A phenylalanine on a helix marked this site on uL22, a protein of the large bacterial ribosomal subunit. Aliphatic side chains lay near it, with charged residues around them. The binder was a nanobody, and both chains are numbered sequentially as shown.

Target sequence: MEAKAIARYVRVSPRKARIVIDLIRGKSVPAAREILQFSDRAIAEVVAKTLNSAVANAENQHHVRPETLIVKAAFADEGPTLKRIRPRAKGSASRIRKRTSHITIIVAPREEA

Starting nanobody: QVQLVESGGGLVQAGGSLRLSCAASGYTSGIQLMGWFRQAPGKEREGVAAMAISTGITLYADSVKGRFTISRDKGKNTVYLQMDSLKPEDTATYYCAALVKYPDEPPYFHWGQGTQVTVSS

Predicted structure:
């Protein structure tokens, strides 16, 4: 039994997201939440939102308590690289590249994780 | 069981520095991460800095980046928090914490008793 959440097209690079995601994989939900307090606010907010969604799905679907759940799987896939042209004073333009990610978190009870 | 002993807290002027230490003993082979949380009166506990023990990867809360540095003794289970450019807002009880993996259980945090840091203006 497991529950999943995916955050797609998040404006965080996969490399930066994976640093945090690798640390929460295999951890209890309470421990994962504590680990997130140490990371960059932008990354922590997206990952926490995704984790909370997976936990809520588990609660709704299977009536489990969050403290019994483990992060069974967690990963970041590369999303599209967003390209923008920003007009500048004096008529010049510059290119902006923003990497995106798709973040997946799967939670399950300890005996299934 | 893991035991965590903090030291190095005290009173310091704004702009000053302190170095906290935390020594872990007992069941240290399961430690995956060591770090620091802090709690000011009337506020929720917040993470400050942490180090993943096997990789050496360090993590910092935004509020302390560039001012605080977490480090460890090579070959020992002791971590340090060098706190520079201290502000009155850094006044709190600082708790050492360790994330420990025991057999057949998910990892859980263990906490030290805390050491007081007071930054005067």
């Amino acid at each position: 039994m497991e529950a999943k959440a995916i955050a797609r097209y998040v404006r965080v690079s996969p490399r930066k997201a994976r640093i945090v995601i690798d640390l929460i994989r295999g951890k209890s939900v309470p421990a994962a939440r504590e680990i997130l307090q140490f990371s960059d606010r932008a990354i922590a907010e997206v990952v926490a939102k995704t984790l909370n969604s997976a936990v809520a799905n588990a609660e709704n679907q299977h009536h489990v308590r969050p403290e019994t759940l483990i992060v069974k799987a967690a990963f970041a896939d590369e999303g599209p690289t967003l390209k923008r042209i920003r007009p500048r004073a004096k008529g010049s333009a510059s290119r902006i590249r923003k990497r995106t990610s798709h973040i997946t978190i799967i939670v399950a009870p300890r005996e299934e994780a | 069981q893991v035991q965590l002993v903090e030291s190095g807290g005290g009173l310091v002027q704004a702009g000053g520095s302190l170095r906290l230490s935390c020594a872990a003993s007992g069941y240290t082979s399961g430690i995956q991460l060591m770090g620091w949380f802090r709690q000011a009166p009337g506020k929720e506990r917040e993470g400050v800095a942490a180090m993943a023990i096997s990789t050496g990867i360090t993590l910092y809360a935004d509020s302390v980046k560039g001012r605080f540095t977490i480090s460890r003794d090579k070959g020992k289970n002791t971590v340090y928090l060098q706190m520079d450019s201290l502000k009155p807002e850094d006044t709190a009880t600082y708790y050492c914490a360790a994330l420990v993996k025991y057999p057949d259980e998910p990892p859980y945090f263990h906490w030290g008793q805390g050491t007081q840091v007071t930054v005067s203006s």

That phenylalanine, target F38, lay against binder F37, A50 and L59. In the binder's CDR3, F109 rested on target A31, E34 and I35, while L99 and P107 touched target K27. Framework residues R45 and K65 formed salt bridges with target E34 and D40, respectively.

All structures and outcomes here were computed, with each design judged at its modelled interface, and none was measured. Each variant was compared with its parent, the best design up to that point.

## Variant 1

A52D with F109Y gave a large predicted loss. Binder A52 had only grazed target L23, whereas F109 had lain against target A31, E34 and I35. The variant could not be placed reliably, so its contacts were unknown. Either swap may have put a polar group on a largely nonpolar surface.

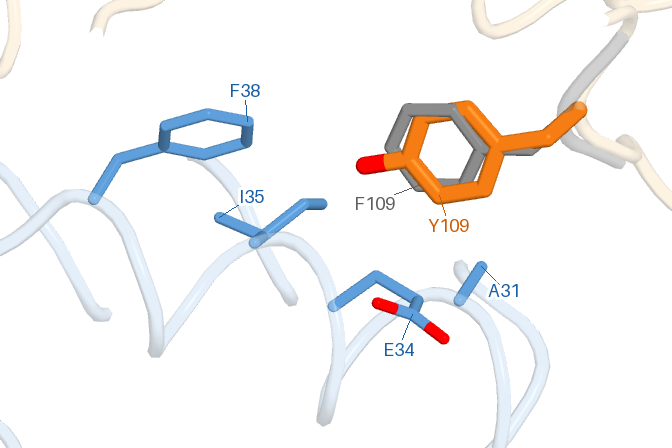
F109Y laid onto the parent's pose near target A31, E34, I35 and F38, with the old side chain gray, the new one orange and target residues blue. In every panel, a dashed line is a polar contact in that particular model; the description keeps to bonds found in a majority of the models.

## Variant 2

Q32W, L59F and P107L together produced a large predicted loss. Binder L59 had fitted against target L23 and F38, P107 had touched target K27, and Q32 had just reached that lysine. All three side chains grew, which suggested crowding, but the modelled complex was too uncertain to confirm it.

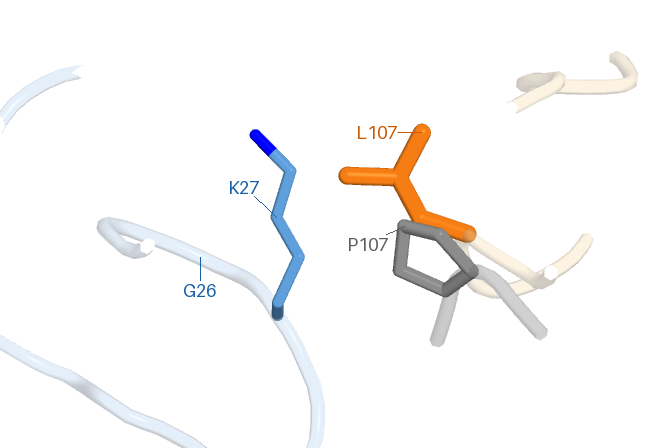
P107L beside target G26 and K27.

## Variant 3

A large predicted loss followed A50L, A52G and F109M. Leucine added bulk where binder A50 had met target F38, and methionine replaced the flat ring lying on target A31, E34 and I35. With no dependable pose, the swaps could not be told apart.

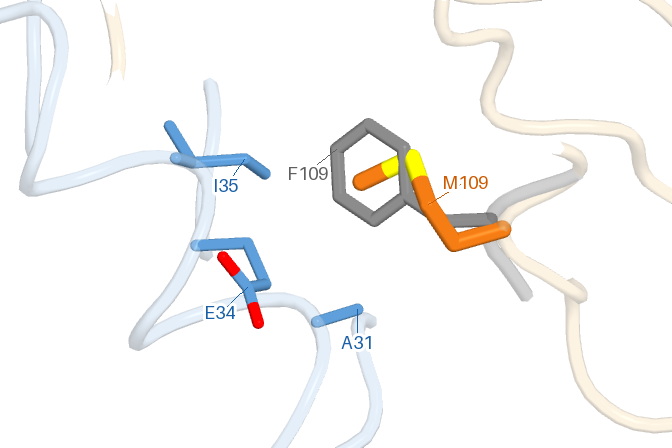
F109M laid onto the parent's pose near target A31, E34 and I35.

## Variant 4

Combining A50M, L99F and P106W also brought a large predicted loss. The old residues had touched target F38, K27, and the pair I70 and R110, respectively. Their larger replacements may not have fitted, although no trustworthy arrangement emerged to show this.

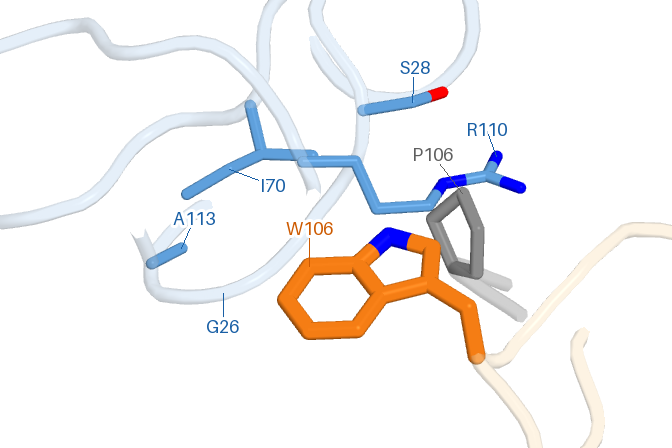
P106W among target G26, S28, I70, R110 and A113.

## Variant 5

With A52G, L99V and P107Q, the predicted loss was again large. Binder L99 and P107 had both leaned on target K27. A shorter side chain and a more polar one could have weakened that packing, but the variant's position was unresolved.

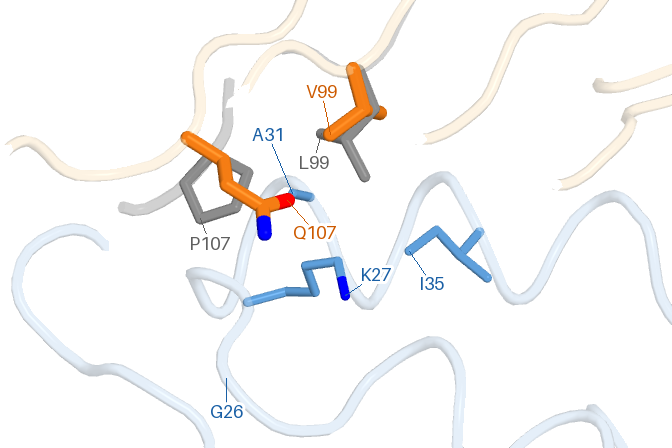
P107Q and L99V laid onto the parent's pose near target G26, K27, A31 and I35.

## Variant 6

Q32D and P107I yielded a predicted gain. In CDR1, D32 turned a glancing contact with target K27 into a salt bridge. Binder I107 kept proline's contact with K27 and also reached target S28, I70 and R110. Its backbone hydrogen-bonded to S28, plausibly helped by the amide hydrogen that proline lacks.

Nearby, binder Y108 engaged target S28 and E67, and L99 reached target I35, while P106 left target I70. Neither swap could be credited alone, and both were carried into the new parent.

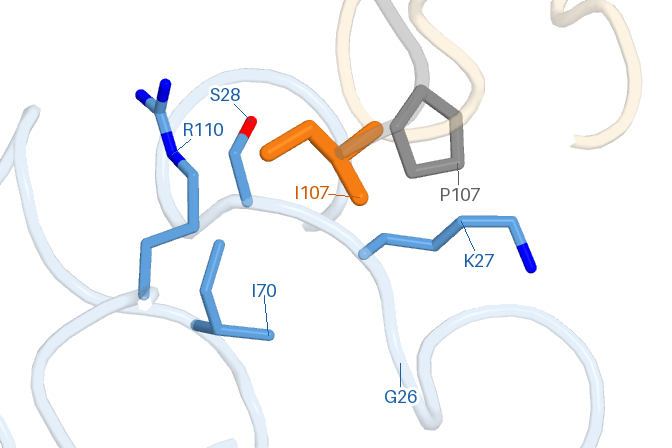
P107I among target G26, K27, S28, I70 and R110.

## Variant 7

D32N, P106I and F109Q led to a large predicted loss. Asparagine removed the charge paired with target K27, and glutamine put a polar amide where a ring had covered target A31 and I35. Binder P106 had lacked a steady contact but may have shaped the loop. No reliable complex was available to test these ideas.

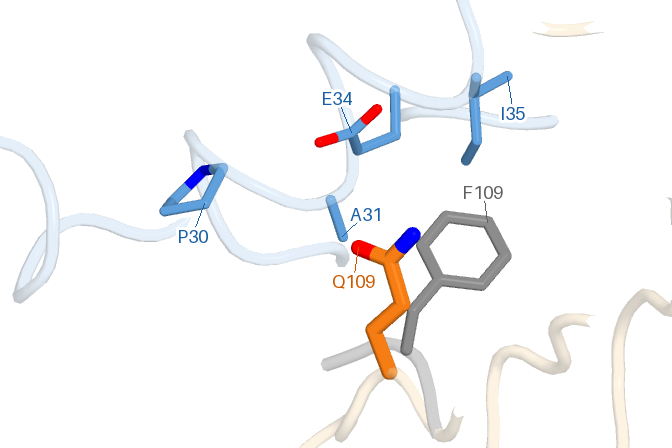
F109Q laid onto the parent's pose near target P30, A31, E34 and I35.

## Variant 8

The CDR2 pair I57T and L59Y registered a large predicted loss. Binder I57 had only brushed target I19, while L59 had nestled against target L23 and F38. Tyrosine may have been too bulky or polar there, though the pose was too doubtful to say.

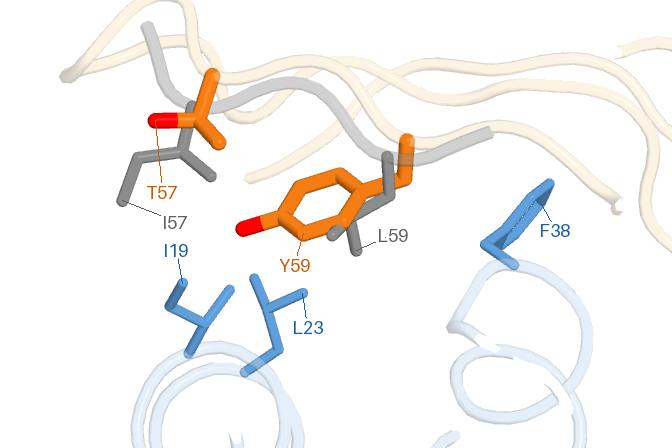
L59Y and I57T near target I19, L23 and F38.

## Variant 9

For D32N, A50I and F109N, the result was a large predicted loss. The swaps removed the charge facing target K27, added bulk beside target F38 and took the ring off target A31, E34 and I35. Any of these might explain why no convincing complex formed in the model.

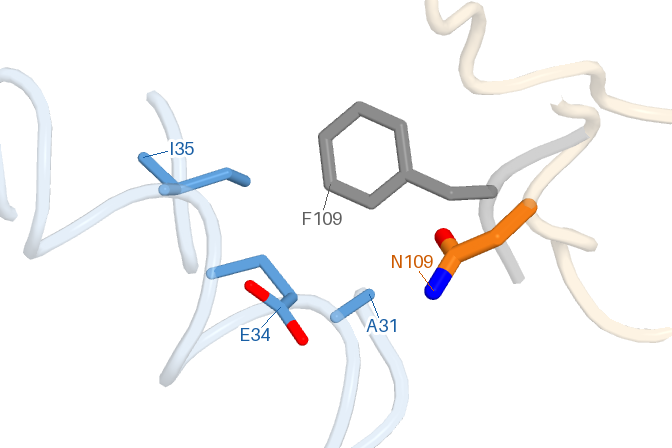
F109N laid onto the parent's pose near target A31, E34 and I35.

## Variant 10

A50V, Y108N and F109Y came out as a large predicted loss. Binder Y108 had touched target S28 and hydrogen-bonded to the backbone of target E67. The other swaps slightly enlarged side chains facing target F38 and I35. The placement was uncertain, and although F109Y had now featured in two losses, it had company in both.

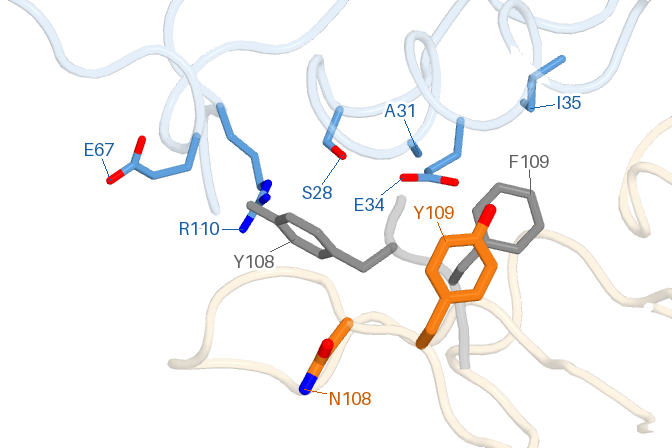
F109Y and Y108N near target S28, A31, E34, I35, E67 and R110.

## Variant 11

I107D alone delivered a predicted gain. Isoleucine's broad packing on target K27, S28, I70 and R110 gave way to hydrogen bonds focused on S28, with the aspartate side chain reaching both the serine's hydroxyl and its backbone.

The gain came even though binder D32 slipped from a salt bridge to simple contact with target K27, L99 left target I35, and Y108 left target S28. A short hydrogen-bond acceptor thus seemed to suit this loop better than a hydrophobic group. This variant became the parent.

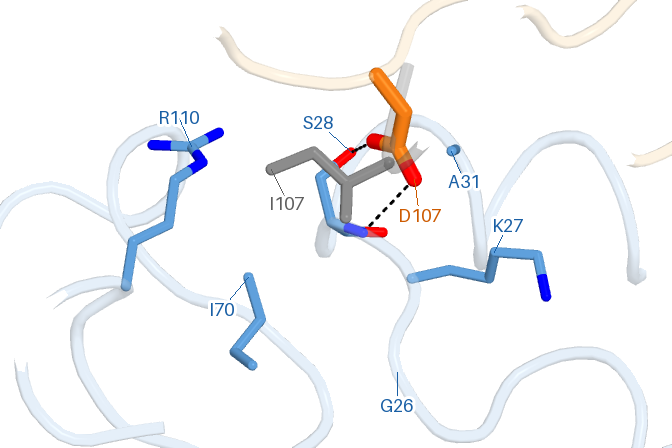
I107D among target G26, K27, S28, A31, I70 and R110.

## Variant 12

L59M, L99R and P106R caused a large predicted loss. Binder L99 had contacted target K27 and A31, and P106 had contacted target R110, so both arginines risked meeting positive charge. Methionine also changed the shape presented to target L23 and F38. Without a credible pose, these remained conjectures.

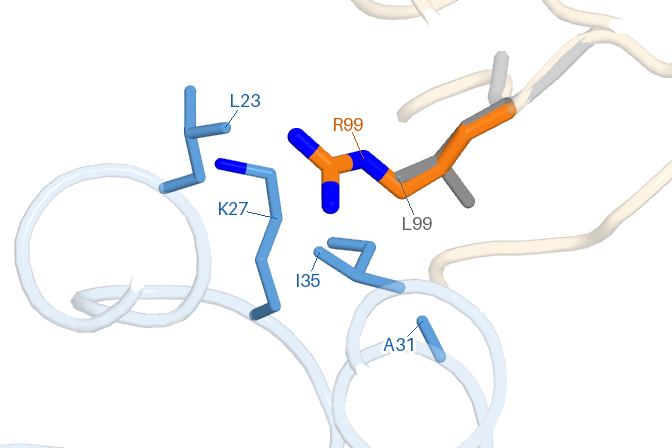
L99R laid onto the parent's pose near target L23, K27, A31 and I35.

## Variant 13

A predicted gain came from S29D, L33I and A50G. Binder I33 settled against target I35, which leucine had only skimmed. G50 retained little of alanine's contact with target F38, and position 29 had no lasting contact before or after. Binder D32 regained its salt bridge with target K27, although K101 now lay near that same positive charge.

Better packing at position 33 or extra room at 50 could have helped, but neither was isolated. All three swaps passed to the new parent.

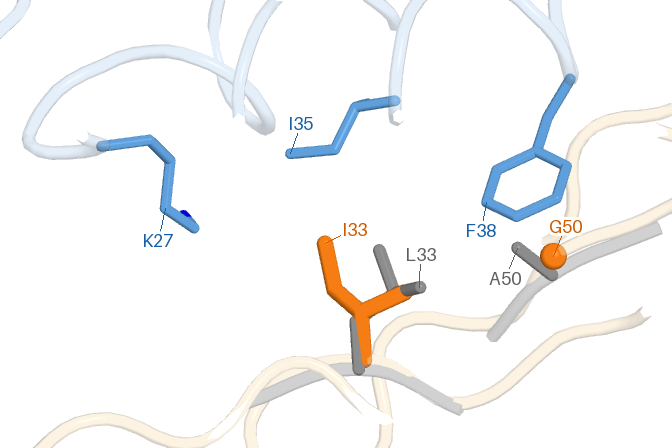
L33I and A50G near target K27, I35 and F38.

## Variant 14

K101R, D104H and Y108K made for a predicted gain. Binder R101 stayed near the like charge of target K27 but no longer lay against it. Position 104 lost a backbone hydrogen bond to target R110, and 108 had no stable contact in either form. Elsewhere, binder L59 reached target V20, and D62 stopped packing against target R41. These contacts did not clearly explain the gain. The variant became the parent.

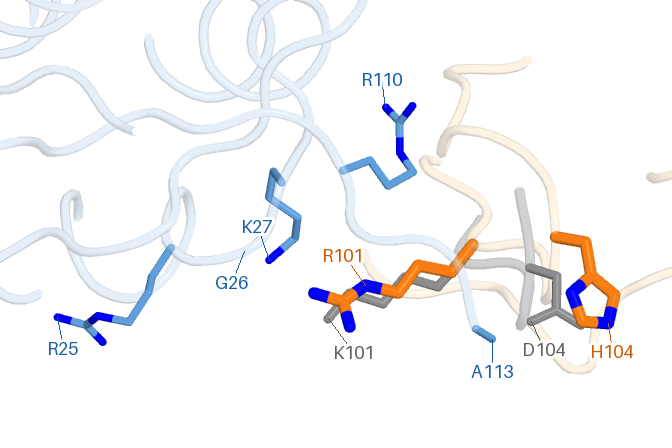
K101R and D104H near target R25, G26, K27, R110 and A113.

## Variant 15

L59S, D107W and F109L resulted in a large predicted loss. Serine offered little to cover target V20, L23 and F38. Tryptophan removed the carboxylate bonded to target S28, and leucine replaced the ring on target A31, E34 and I35. The binder could not be positioned with confidence, and each swap was a plausible cause.

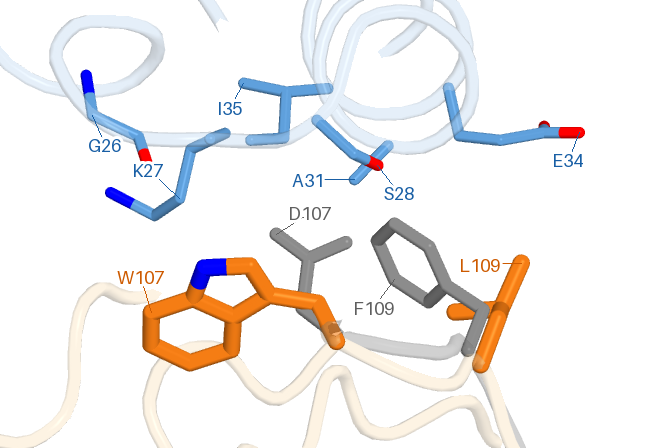
D107W and F109L laid onto the parent's pose near target G26, K27, S28, A31, E34 and I35.

## Variant 16

R101T left the prediction essentially unchanged. Threonine removed the positive charge near target K27 and made no steady contact of its own. Any repulsion there had apparently cost little, and the parent was kept.

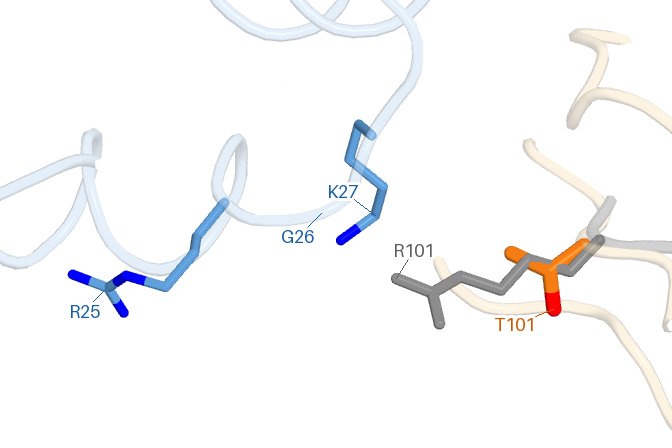
R101T near target R25, G26 and K27.

## Variant 17

The reversion R101K was likewise neutral in the prediction. Lysine kept the like charge near target K27 and restored contact with it. This suggested that the gain in variant 14 owed more to D104H, Y108K or both. The parent retained R101.

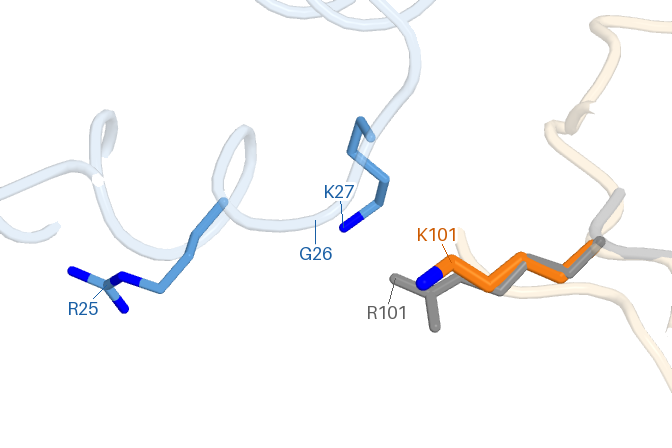
R101K near target R25, G26 and K27.

## Variant 18

I33G, G35M and D107W incurred a large predicted loss. Glycine removed the side chain touching target I35, methionine added bulk where binder G35 had just reached target F38, and tryptophan displaced the aspartate bonded to target S28. The pose was too uncertain to assign a cause.

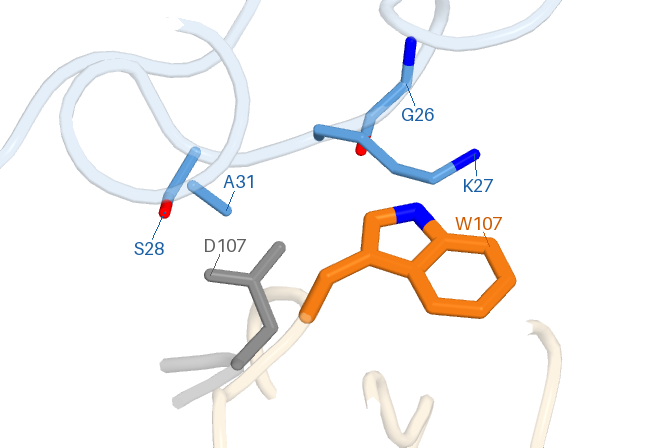
D107W near target G26, K27, S28 and A31.

## What the predictions favored

Variant 14 was the best design overall, a large predicted gain over the start with a confidently modelled interface. It carried S29D, Q32D, L33I, A50G, K101R, D104H, P107D and Y108K.

Final nanobody: QVQLVESGGGLVQAGGSLRLSCAASGYTDGIDIMGWFRQAPGKEREGVAGMAISTGITLYADSVKGRFTISRDKGKNTVYLQMDSLKPEDTATYYCAALVRYPHEPDKFHWGQGTQVTVSS

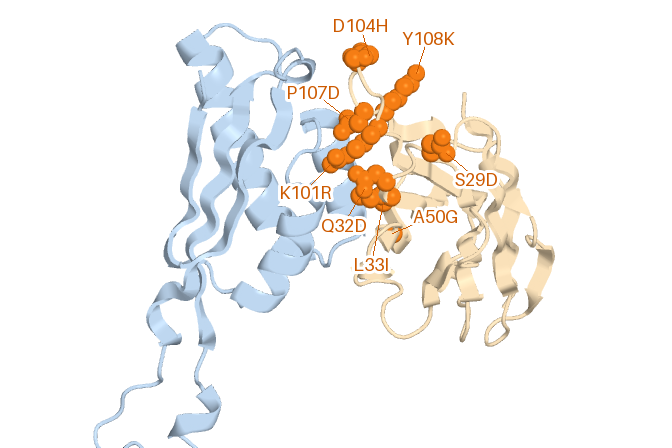
The final complex, with the target pale blue, the binder pale orange and side chains that differ from the start as orange spheres.

The predictions favored a hydrophobic core: binder F37 and L59 against target F38, F109 and I33 against target I35, and L99 against target K27 and A31. Binder position 50 did best when small. Around this core, they favored aspartate at 32 for target K27 and, on the evidence of a single swap, aspartate at 107 for target S28. The framework added backbone hydrogen bonds to target Q37 and F38, and salt bridges from R45 and K65 to target E34 and D40, none of which was tested by a swap. Binder position 101 accepted arginine, lysine or threonine.

The predictions disfavored variants that enlarged binder position 50, put tryptophan at 107, neutralized D32, or replaced L59, L99, P106 or F109. Those swaps always came with others, so each was a candidate to avoid rather than an established cause of loss.